The target was an FHA domain-containing protein from Embleya hyalina; FHA domains are best known for recognising phosphothreonine-containing peptides. Everything reported here, structures and outcomes alike, came from computational prediction, and nothing was measured at the bench.

Target sequence: MSTRCPVCAAAVVPIVYGMPAAPLRERARAGEVRLGGCVVWPDRPRWWCRACDVKLRNEEDGTWTRVVAELGVLGMREGPDRFVIGRDRTGHTLSVPADWEFVAPVHAVLERIEPGHWRVSRPTSATADGVTTLRRGRTSRPLDPGEEVVIDDRVASALAVTDVAGARRIDVEWTVFR

The binder was a 71-residue minibinder built from four β-strands and a helix near its C-terminus.

Starting sequence: KDFVFSIVLIKHRDLEEGKLLSSPAYVDIEDDDGNIYFLILDDEDLSGFDDNFTLDDVAELVREIIEKYLN

Here is the predicted structure of the unmutated complex.
């Protein structure tokens, strides 16, 4: 596996994903790593060339895939249509900090079921005590374990999970733009 | 060329510290020829916004990316 940029041959820097603790932030400040944020997905770039300012993925065949956008990872294919909100790290999980116990391992699931329509659901097993509300436009209501709601994208929507003390909160917001 | 895109934005807030801990965004994009793209914006990509940013702020950034790379 090459640790050098395929374009300029400069040493590449690993991209480290997850919620960074202070030691990791110090390594990033020192230029030893680049922080990738807390969202983890299978095809994520793992390397960064500082000189070219490009994110890179080393393929199993030893080649490099260049991620062309400086802002994000842009792909010419369908993105994920199912997002798991929770502490479980499987699939395309909208990850939360691991010590946020008010969020269940699979707390809620957001699925695109067809263009313009989403299903928001909570499994019956999602019994962690996070206060969970669904907002549609200007109204909000609880979303309890075992519930499922189909919503369309004409109204901005959000799912919030807040700990009982109100100190920590996750907001997942979605809508369509033209 | 016309584009329709959807954004799923996640924020992790620690209200006692008054800080936004993470703000990843997932974007699905479709042009009027039926081509499909996706875009993922991590917290570094969104770091230029203040902690009170909205979906509309992210949409403006997405429009800039679409114009630069897809139009």
């Amino acid at each position: 596996m090459s640790t050098r940029c395929p374009v300029c041959a400069a040493a590449v820097v690993p991209i480290v994903y997850g919620m960074p603790a202070a030691p990791l932030r110090e390594r990033a400040r020192a230029g030893e790593v680049r922080l990738g944020g807390c969202v983890v997905w299978p095809d994520r770039p793992r390397w960064w060339c500082r000189a070219c300012d490009v994110k890179l993925r080393n393929e199993e065949d030893g080649t490099w895939t260049r991620v062309v956008a400086e802002l994000g990872v842009l792909g010419m294919r369908e993105g994920p249509d199912r997002f798991v909100i929770g502490r479980d790290r499987t699939g395309h999980t909208l990850s939360v900090p691991a010590d946020w116990e008010f969020v269940a391992p699979v707390h809620a699931v957001l699925e695109r079921i067809e263009p313009g329509h989403w299903r928001v659901s909570r499994p019956t097993s999602a019994t962690a005590d996070g206060v969970t509300t669904l907002r549609r436009g200007r109204t909000s209501r609880p979303l309890d374990p075992g519930e499922e709601v189909v919503i369309d994208d004409r109204v901005a929507s959000a799912l919030a999970v807040t700990d009982v003390a109100g100190a920590r909160r996750i907001d997942v917001e979605w809508t369509v733009f033209r | 060329k016309d584009f329709v895109f959807s954004i799923v934005l996640i924020k992790h807030r620690d209200l006692e510290e008054g800080k936004l801990l993470s703000s990843p965004a997932y974007v699905d994009i479709e042009d009027d020829d039926g081509n499909i793209y996706f875009l993922i914006l991590d917290d570094e990509d969104l770091s230029g916004f203040d902690d009170n940013f909205t979906l509309d702020d992210v949409a403006e950034l997405v429009r800039e990316i679409i114009e630069k790379y897809l139009n």

In the starting model, the binder's first strand lay alongside the target strand that ends at F177. Backbone hydrogen bonds joined binder residues F5, I7, L9, K11 and R13 to target residues F177, T175, E173, D171 and R169, so the two strands ran in opposite directions. Between these, V8 reached into a pocket lined by the target's F83, L110, W118 and W174, while I10 sat against L94 and V172. The binder's fourth strand, residues 36 to 40, followed the target's 72 to 77 segment. Its helix placed L55 and A59 over the target's 173 to 177 stretch. Charged pairs lay around this core: binder D28 with target R112, D42 and D45 with K55, and E44 with R34.

The first trial made the edit F5Y, which was predicted to be tolerated, with no clear change from the parent sequence. F5 sat near the start of strand 1, bonded through its backbone to the target's F177 and stacked against that residue's side chain. Y5 kept both contacts, although R63 on the binder's helix lost its hydrogen bond to the backbone of R178. Tyrosine is still aromatic, which probably explains why so little changed. The parent sequence was kept.

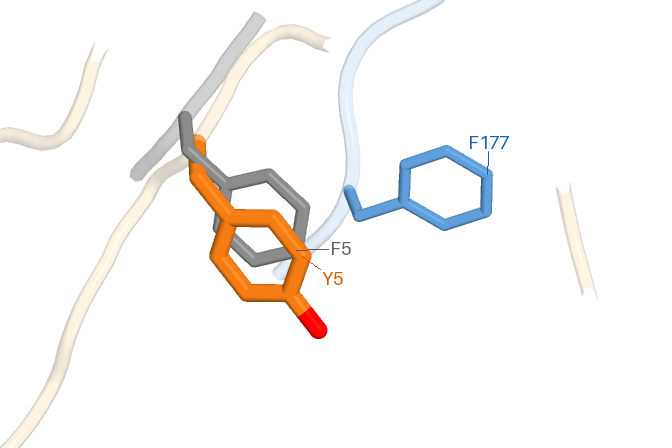
F5Y on the binder, old side chain in gray and new one in orange, beside target residue F177 in blue. Dashes in these pictures mark polar contacts in a single prediction; the text counts only contacts that most of the models share.

The second trial combined S6N and I7Y, and the pair was predicted to be strongly damaging. In the parent sequence, S6 hydrogen-bonded to the target's R112 and lay against V176, while I7 was bonded through its backbone to T175 and covered F177. N6 held no lasting contact with the target, and Y7 only grazed F177, without the backbone bond. V8 and L55 also lost contact with W174. The larger side chains may have fitted poorly against the paired strand, but the trial cannot say which edit did the harm. Neither was carried forward.

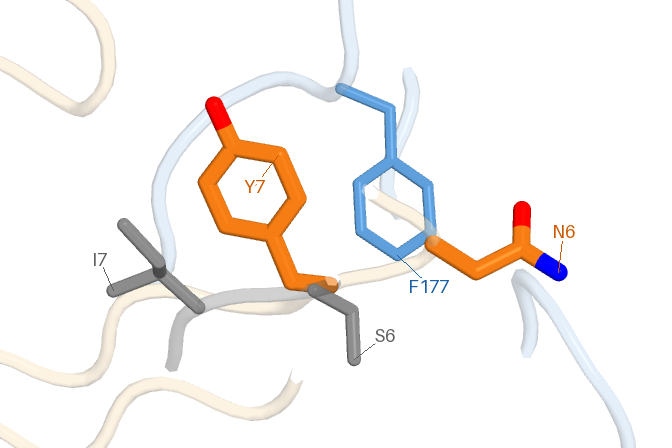
S6N and I7Y near target residue F177, with the old binder laid onto the new pose.

The third trial tested D42Q, in a binder loop, and the edit was predicted to be tolerated. D42 had formed a salt bridge with the target's K55 and touched G36. Glutamine carries no charge, so the salt bridge disappeared, leaving only slight contact with P6 and R66. Since the outcome hardly moved, that charged pair probably contributed little on its own. The parent sequence stayed in place.

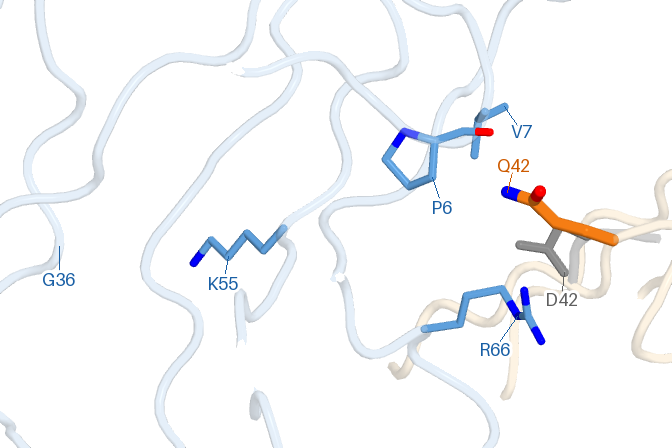
D42Q with target residues P6, V7, G36, K55 and R66.

In the fourth trial, V8A on strand 1 was paired with I36W on strand 4, and the modelled interaction became weaker. V8 had filled the pocket between F83, L110, W118 and W174; the smaller A8 touched only W174. At the other site, W36 still lay against R77 and gained P115, but lost the backbone bond that I36 had made with R77. The binder's pose also shifted. Lost hydrophobic contact in the pocket is a plausible cause, though the two edits were never separated. The parent sequence was unchanged.

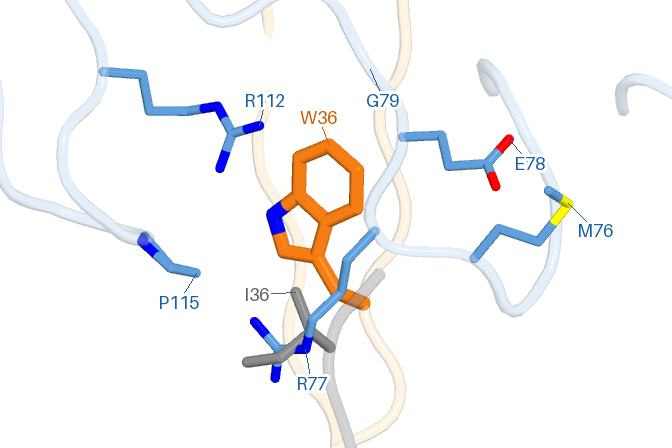
I36W with target residues M76, R77, E78, G79, R112 and P115.

The fifth trial joined I7S on strand 1 to A59L on the helix, and together they were predicted to be severely damaging. Both original residues lay against the target's F177, and I7 also held the backbone bond to T175. With the edits in place, the model no longer settled on a reliable way for the binder to sit, so no new contacts could be read. Serine offers less hydrophobic surface than isoleucine, which may have mattered, but the share owed to A59L remained unknown. Both edits were dropped.

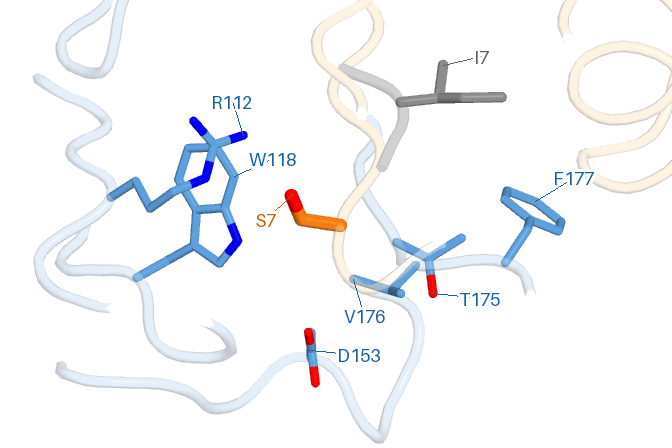
I7S, with the variant laid onto the earlier design's pose, near target residues R112, W118, D153, T175, V176 and F177.

The sixth trial placed leucine in the middle of strand 4 with F38L, an edit predicted to be tolerated. F38 had bonded through its backbone to the target's G75 and rested on G75 and G79. L38 lost that bond and made only light contact with V39, G72, V73 and P80. Leucine remains hydrophobic, which may have softened the loss, and this position appeared to have some freedom. The parent sequence was retained.

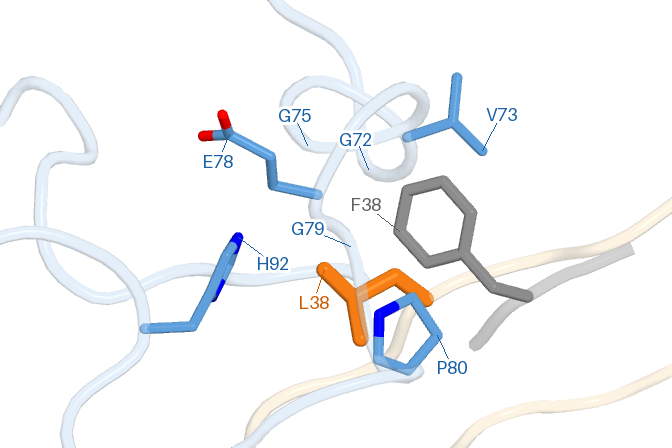
F38L with target residues G72, V73, G75, E78, G79, P80 and H92.

The seventh trial returned to position 5 with F5W, and here the edit was predicted to be damaging, though not severely. W5 kept the backbone bond and the stacking on F177, and even added contact with R178. R63 lost its bond to the R178 backbone, but the same loss had accompanied the tolerated F5Y, so it does not account for the difference. The greater bulk of tryptophan is a likelier reason. F5 remained in the parent sequence.

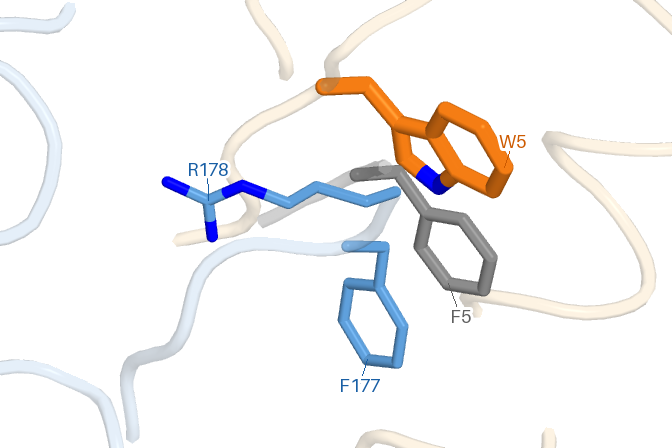
F5W with target residues F177 and R178.

The eighth trial examined A59Q alone, on the helix, and found it tolerated in the prediction. Alanine and glutamine both lay against the target's F177, and no other contact changed. Glutamine's longer side chain was evidently accommodated in the model, perhaps because it is flexible. The parent sequence again stood.

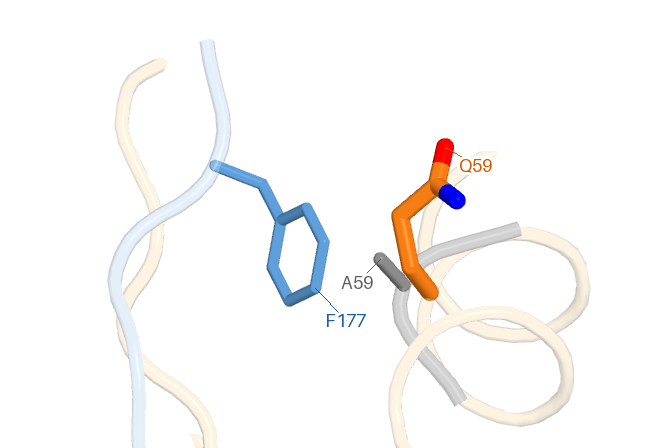
A59Q with target residue F177.

The ninth trial introduced D45N, in the same loop as D42, and this edit too was predicted to be tolerated. D45 had been well connected, with a salt bridge to the target's K55, a hydrogen bond to the backbone of G72 and contact with L71. N45, similar in size but uncharged, kept no lasting contact with the target. The near-unchanged outcome suggests that these contacts were not essential to the modelled interface. The edit was not adopted.

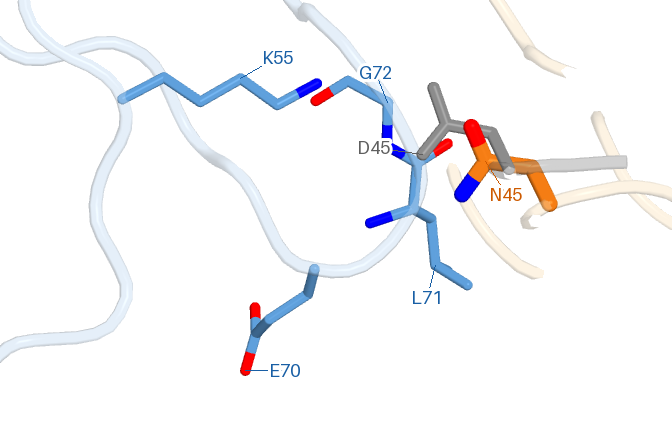
D45N with target residues K55, E70, L71 and G72.

The tenth trial reversed a charge on strand 1 with K11E, and the edit was predicted to be strongly damaging. K11 had bonded through its backbone to the target's D171, with E173 also nearby. Once glutamate took its place, the model gave no dependable placement of the binder. A third acidic side chain beside D171 and E173 would be expected to cause repulsion, the simplest explanation for the collapse. K11 was kept.

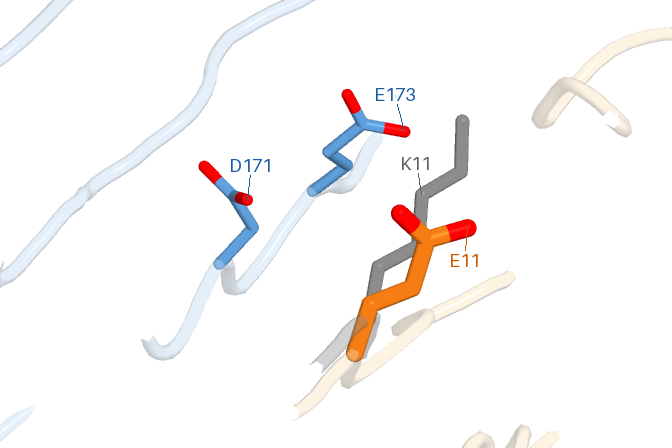
K11E with target residues D171 and E173.

The eleventh trial put a large aromatic residue on strand 4 with L39W, which was predicted to be tolerated. L39 had rested on the target's G72 and L74. W39 lay against L71 instead, and its side chain hydrogen-bonded to the backbone of E70. Nearby I40 gained contact with V39, while R63 lost its bond to the R178 backbone. The new contacts may have offset those lost, leaving no clear gain. The parent sequence did not change.

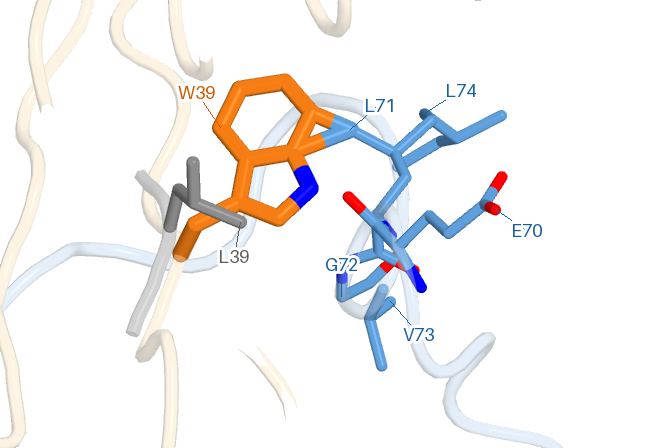
L39W with target residues E70, L71, G72, V73 and L74.

The twelfth trial made L15M, in the loop after strand 1, and the exchange was predicted to be tolerated. L15 had touched the target's G166, A167 and R169 and bonded through its backbone to A167. M15 kept the backbone bond and the contact with A167 but lost the other two. Both side chains are hydrophobic and similar in size, which probably accounts for the small effect. Leucine was retained.

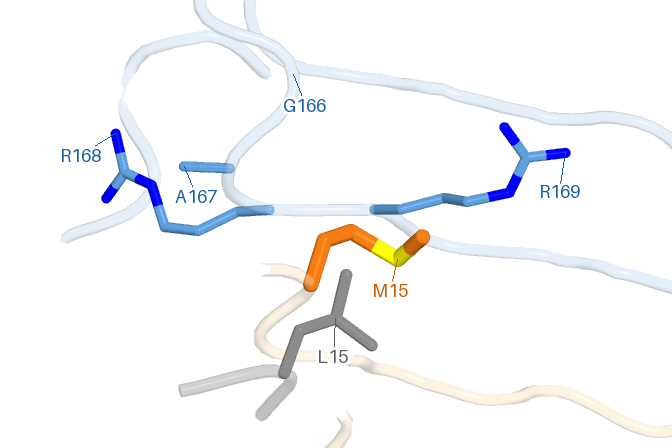
L15M with target residues G166, A167, R168 and R169.

The thirteenth trial set a proline within strand 1 through I10P, an edit predicted to be highly damaging. I10 had lain against the target's L94 and V172, midway along the paired strands. With P10, the model could not place the binder with confidence, so there were no new contacts to compare. Proline is poorly suited to the middle of a β-strand, and that is the likely cause. I10 stayed.

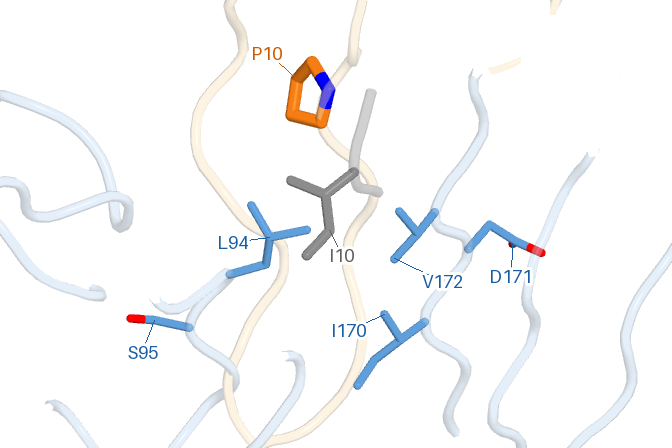
I10P, with the variant laid onto the earlier design's pose, near target residues L94, S95, I170, D171 and V172.

The fourteenth trial exchanged a hydrophobic helix residue for a polar one with I65Q, and the prediction was that it would be tolerated. I65 had rested on the target's L71, whereas Q65 made no lasting contact. I40, on strand 4, gained contact with V39. The lost contact was a single one at the edge of the interface, so it may have carried little weight. The parent sequence was left as it was.

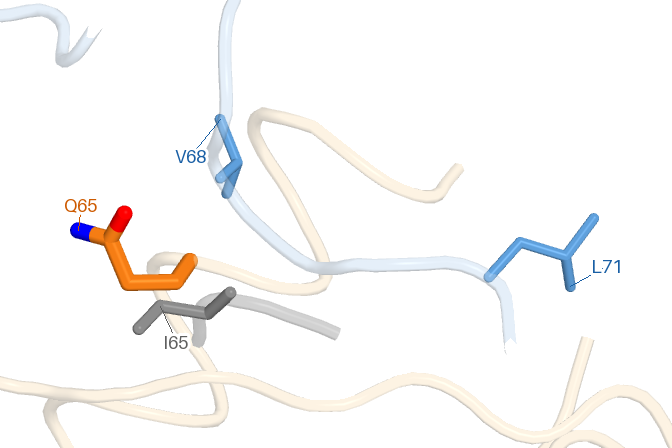
I65Q with target residues V68 and L71.

The fifteenth trial brought together V4S, at the start of strand 1, and D28R, on strand 3, and the pair was predicted to be highly advantageous. S4 still lay against the target's R178, as V4 had. D28 had formed a salt bridge with R112; R28 stayed beside R112, but now as a like charge. R63 also lost its bond to the R178 backbone. These contacts do not explain the gain, and the trial cannot divide it between the edits. Both were carried forward into a new parent sequence.

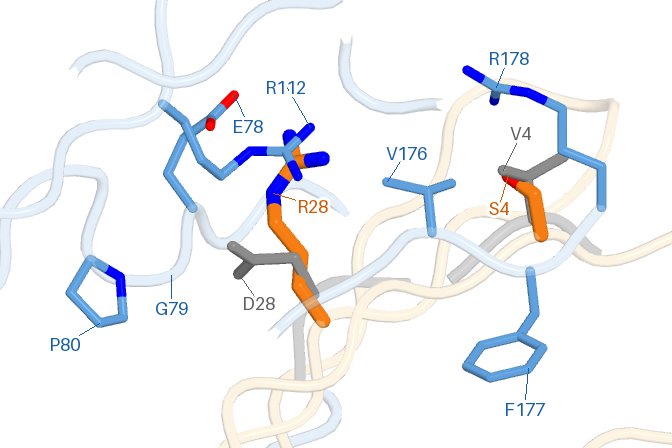
V4S and D28R with target residues E78, G79, P80, R112, V176, F177 and R178.

The sixteenth trial, built on that double variant, made L9I on strand 1, and the modelled interaction became stronger again, by a plainer margin. The backbone bond with the target's E173 was preserved, and the I9 side chain now lay against E173 as well. V8 gained contact with F83 and L94, and K11 with E173. Isoleucine is the same size as leucine but branches closer to the backbone, a shape that suits β-strands and may explain the improvement. L9I joined V4S and D28R in the parent sequence.

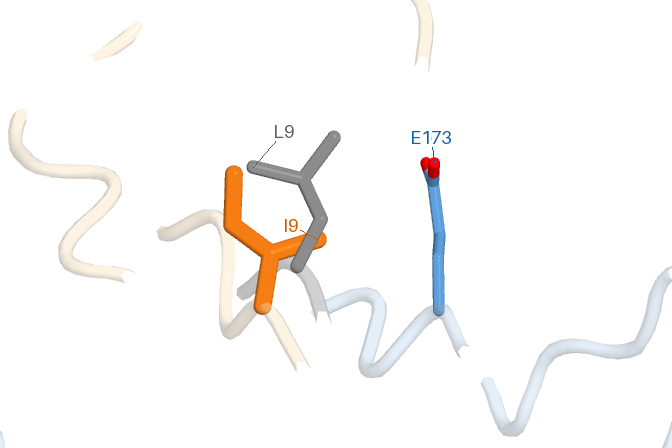
L9I with target residue E173.

The seventeenth trial applied L39F and D45Q to this triple variant, and together they were predicted to be tolerated. In the parent sequence, L39 only brushed the target's L71, and D45 made slight contact with R34 and K55. F39 lay more firmly against L71, while Q45 shifted to light contact with R66 and V67. The pose moved: R13 gained a salt bridge with D171, but S6, I9 and L55 lost contacts with V176, E173 and F177. Gains and losses may have cancelled out. Neither edit was adopted.

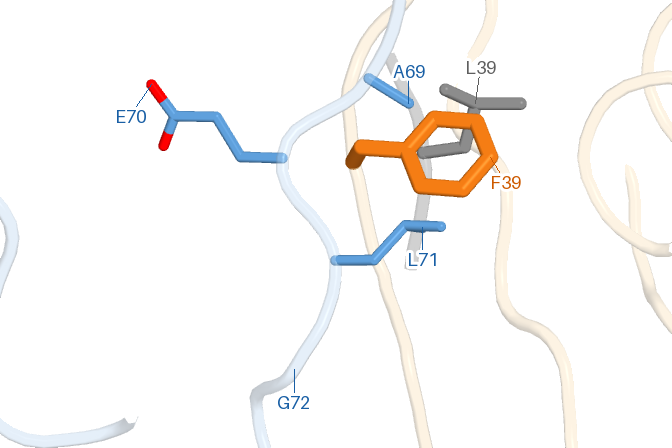
L39F with target residues A69, E70, L71 and G72.

The best design overall was therefore the starting sequence with V4S, D28R and L9I, predicted to be much stronger than the original.

Final sequence: KDFSFSIVIIKHRDLEEGKLLSSPAYVRIEDDDGNIYFLILDDEDLSGFDDNFTLDDVAELVREIIEKYLN

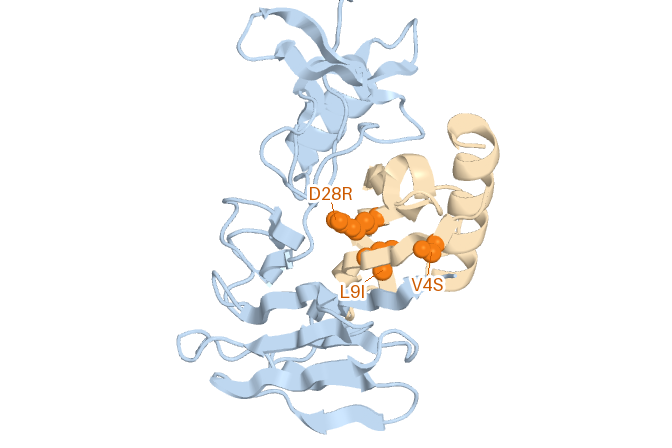
The whole final complex, with the target in pale blue, the binder in pale orange and the side chains that differ from the start as orange spheres.

Taken together, the predictions favor a binder whose first strand pairs cleanly with the target's 169 to 177 strand. Position 5 should be phenylalanine or tyrosine against F177, and tryptophan is best avoided. Position 9 favors isoleucine over leucine, and position 10 should keep a hydrophobic residue suited to a strand, never proline. Position 11 calls for a positive charge: in the final model K11 forms a salt bridge with E173, whereas glutamate there was predicted to be ruinous. Isoleucine at position 7 and valine at position 8 are the safer choices, since every trial that replaced them did worse, although always alongside a second edit. Serine at 4 and arginine at 28 are favored as a pair, with their separate roles unresolved.

The surrounding positions appear more forgiving. Single edits at 15, 38, 39, 42, 45, 59 and 65 were all tolerated, even where a salt bridge or hydrophobic contact was lost, so they offer room for changes made for other reasons. For this target, the predictions favor protecting the paired strand first, with hydrophobic side chains towards its pocket and a positive charge near D171 and E173, before adjusting the edges.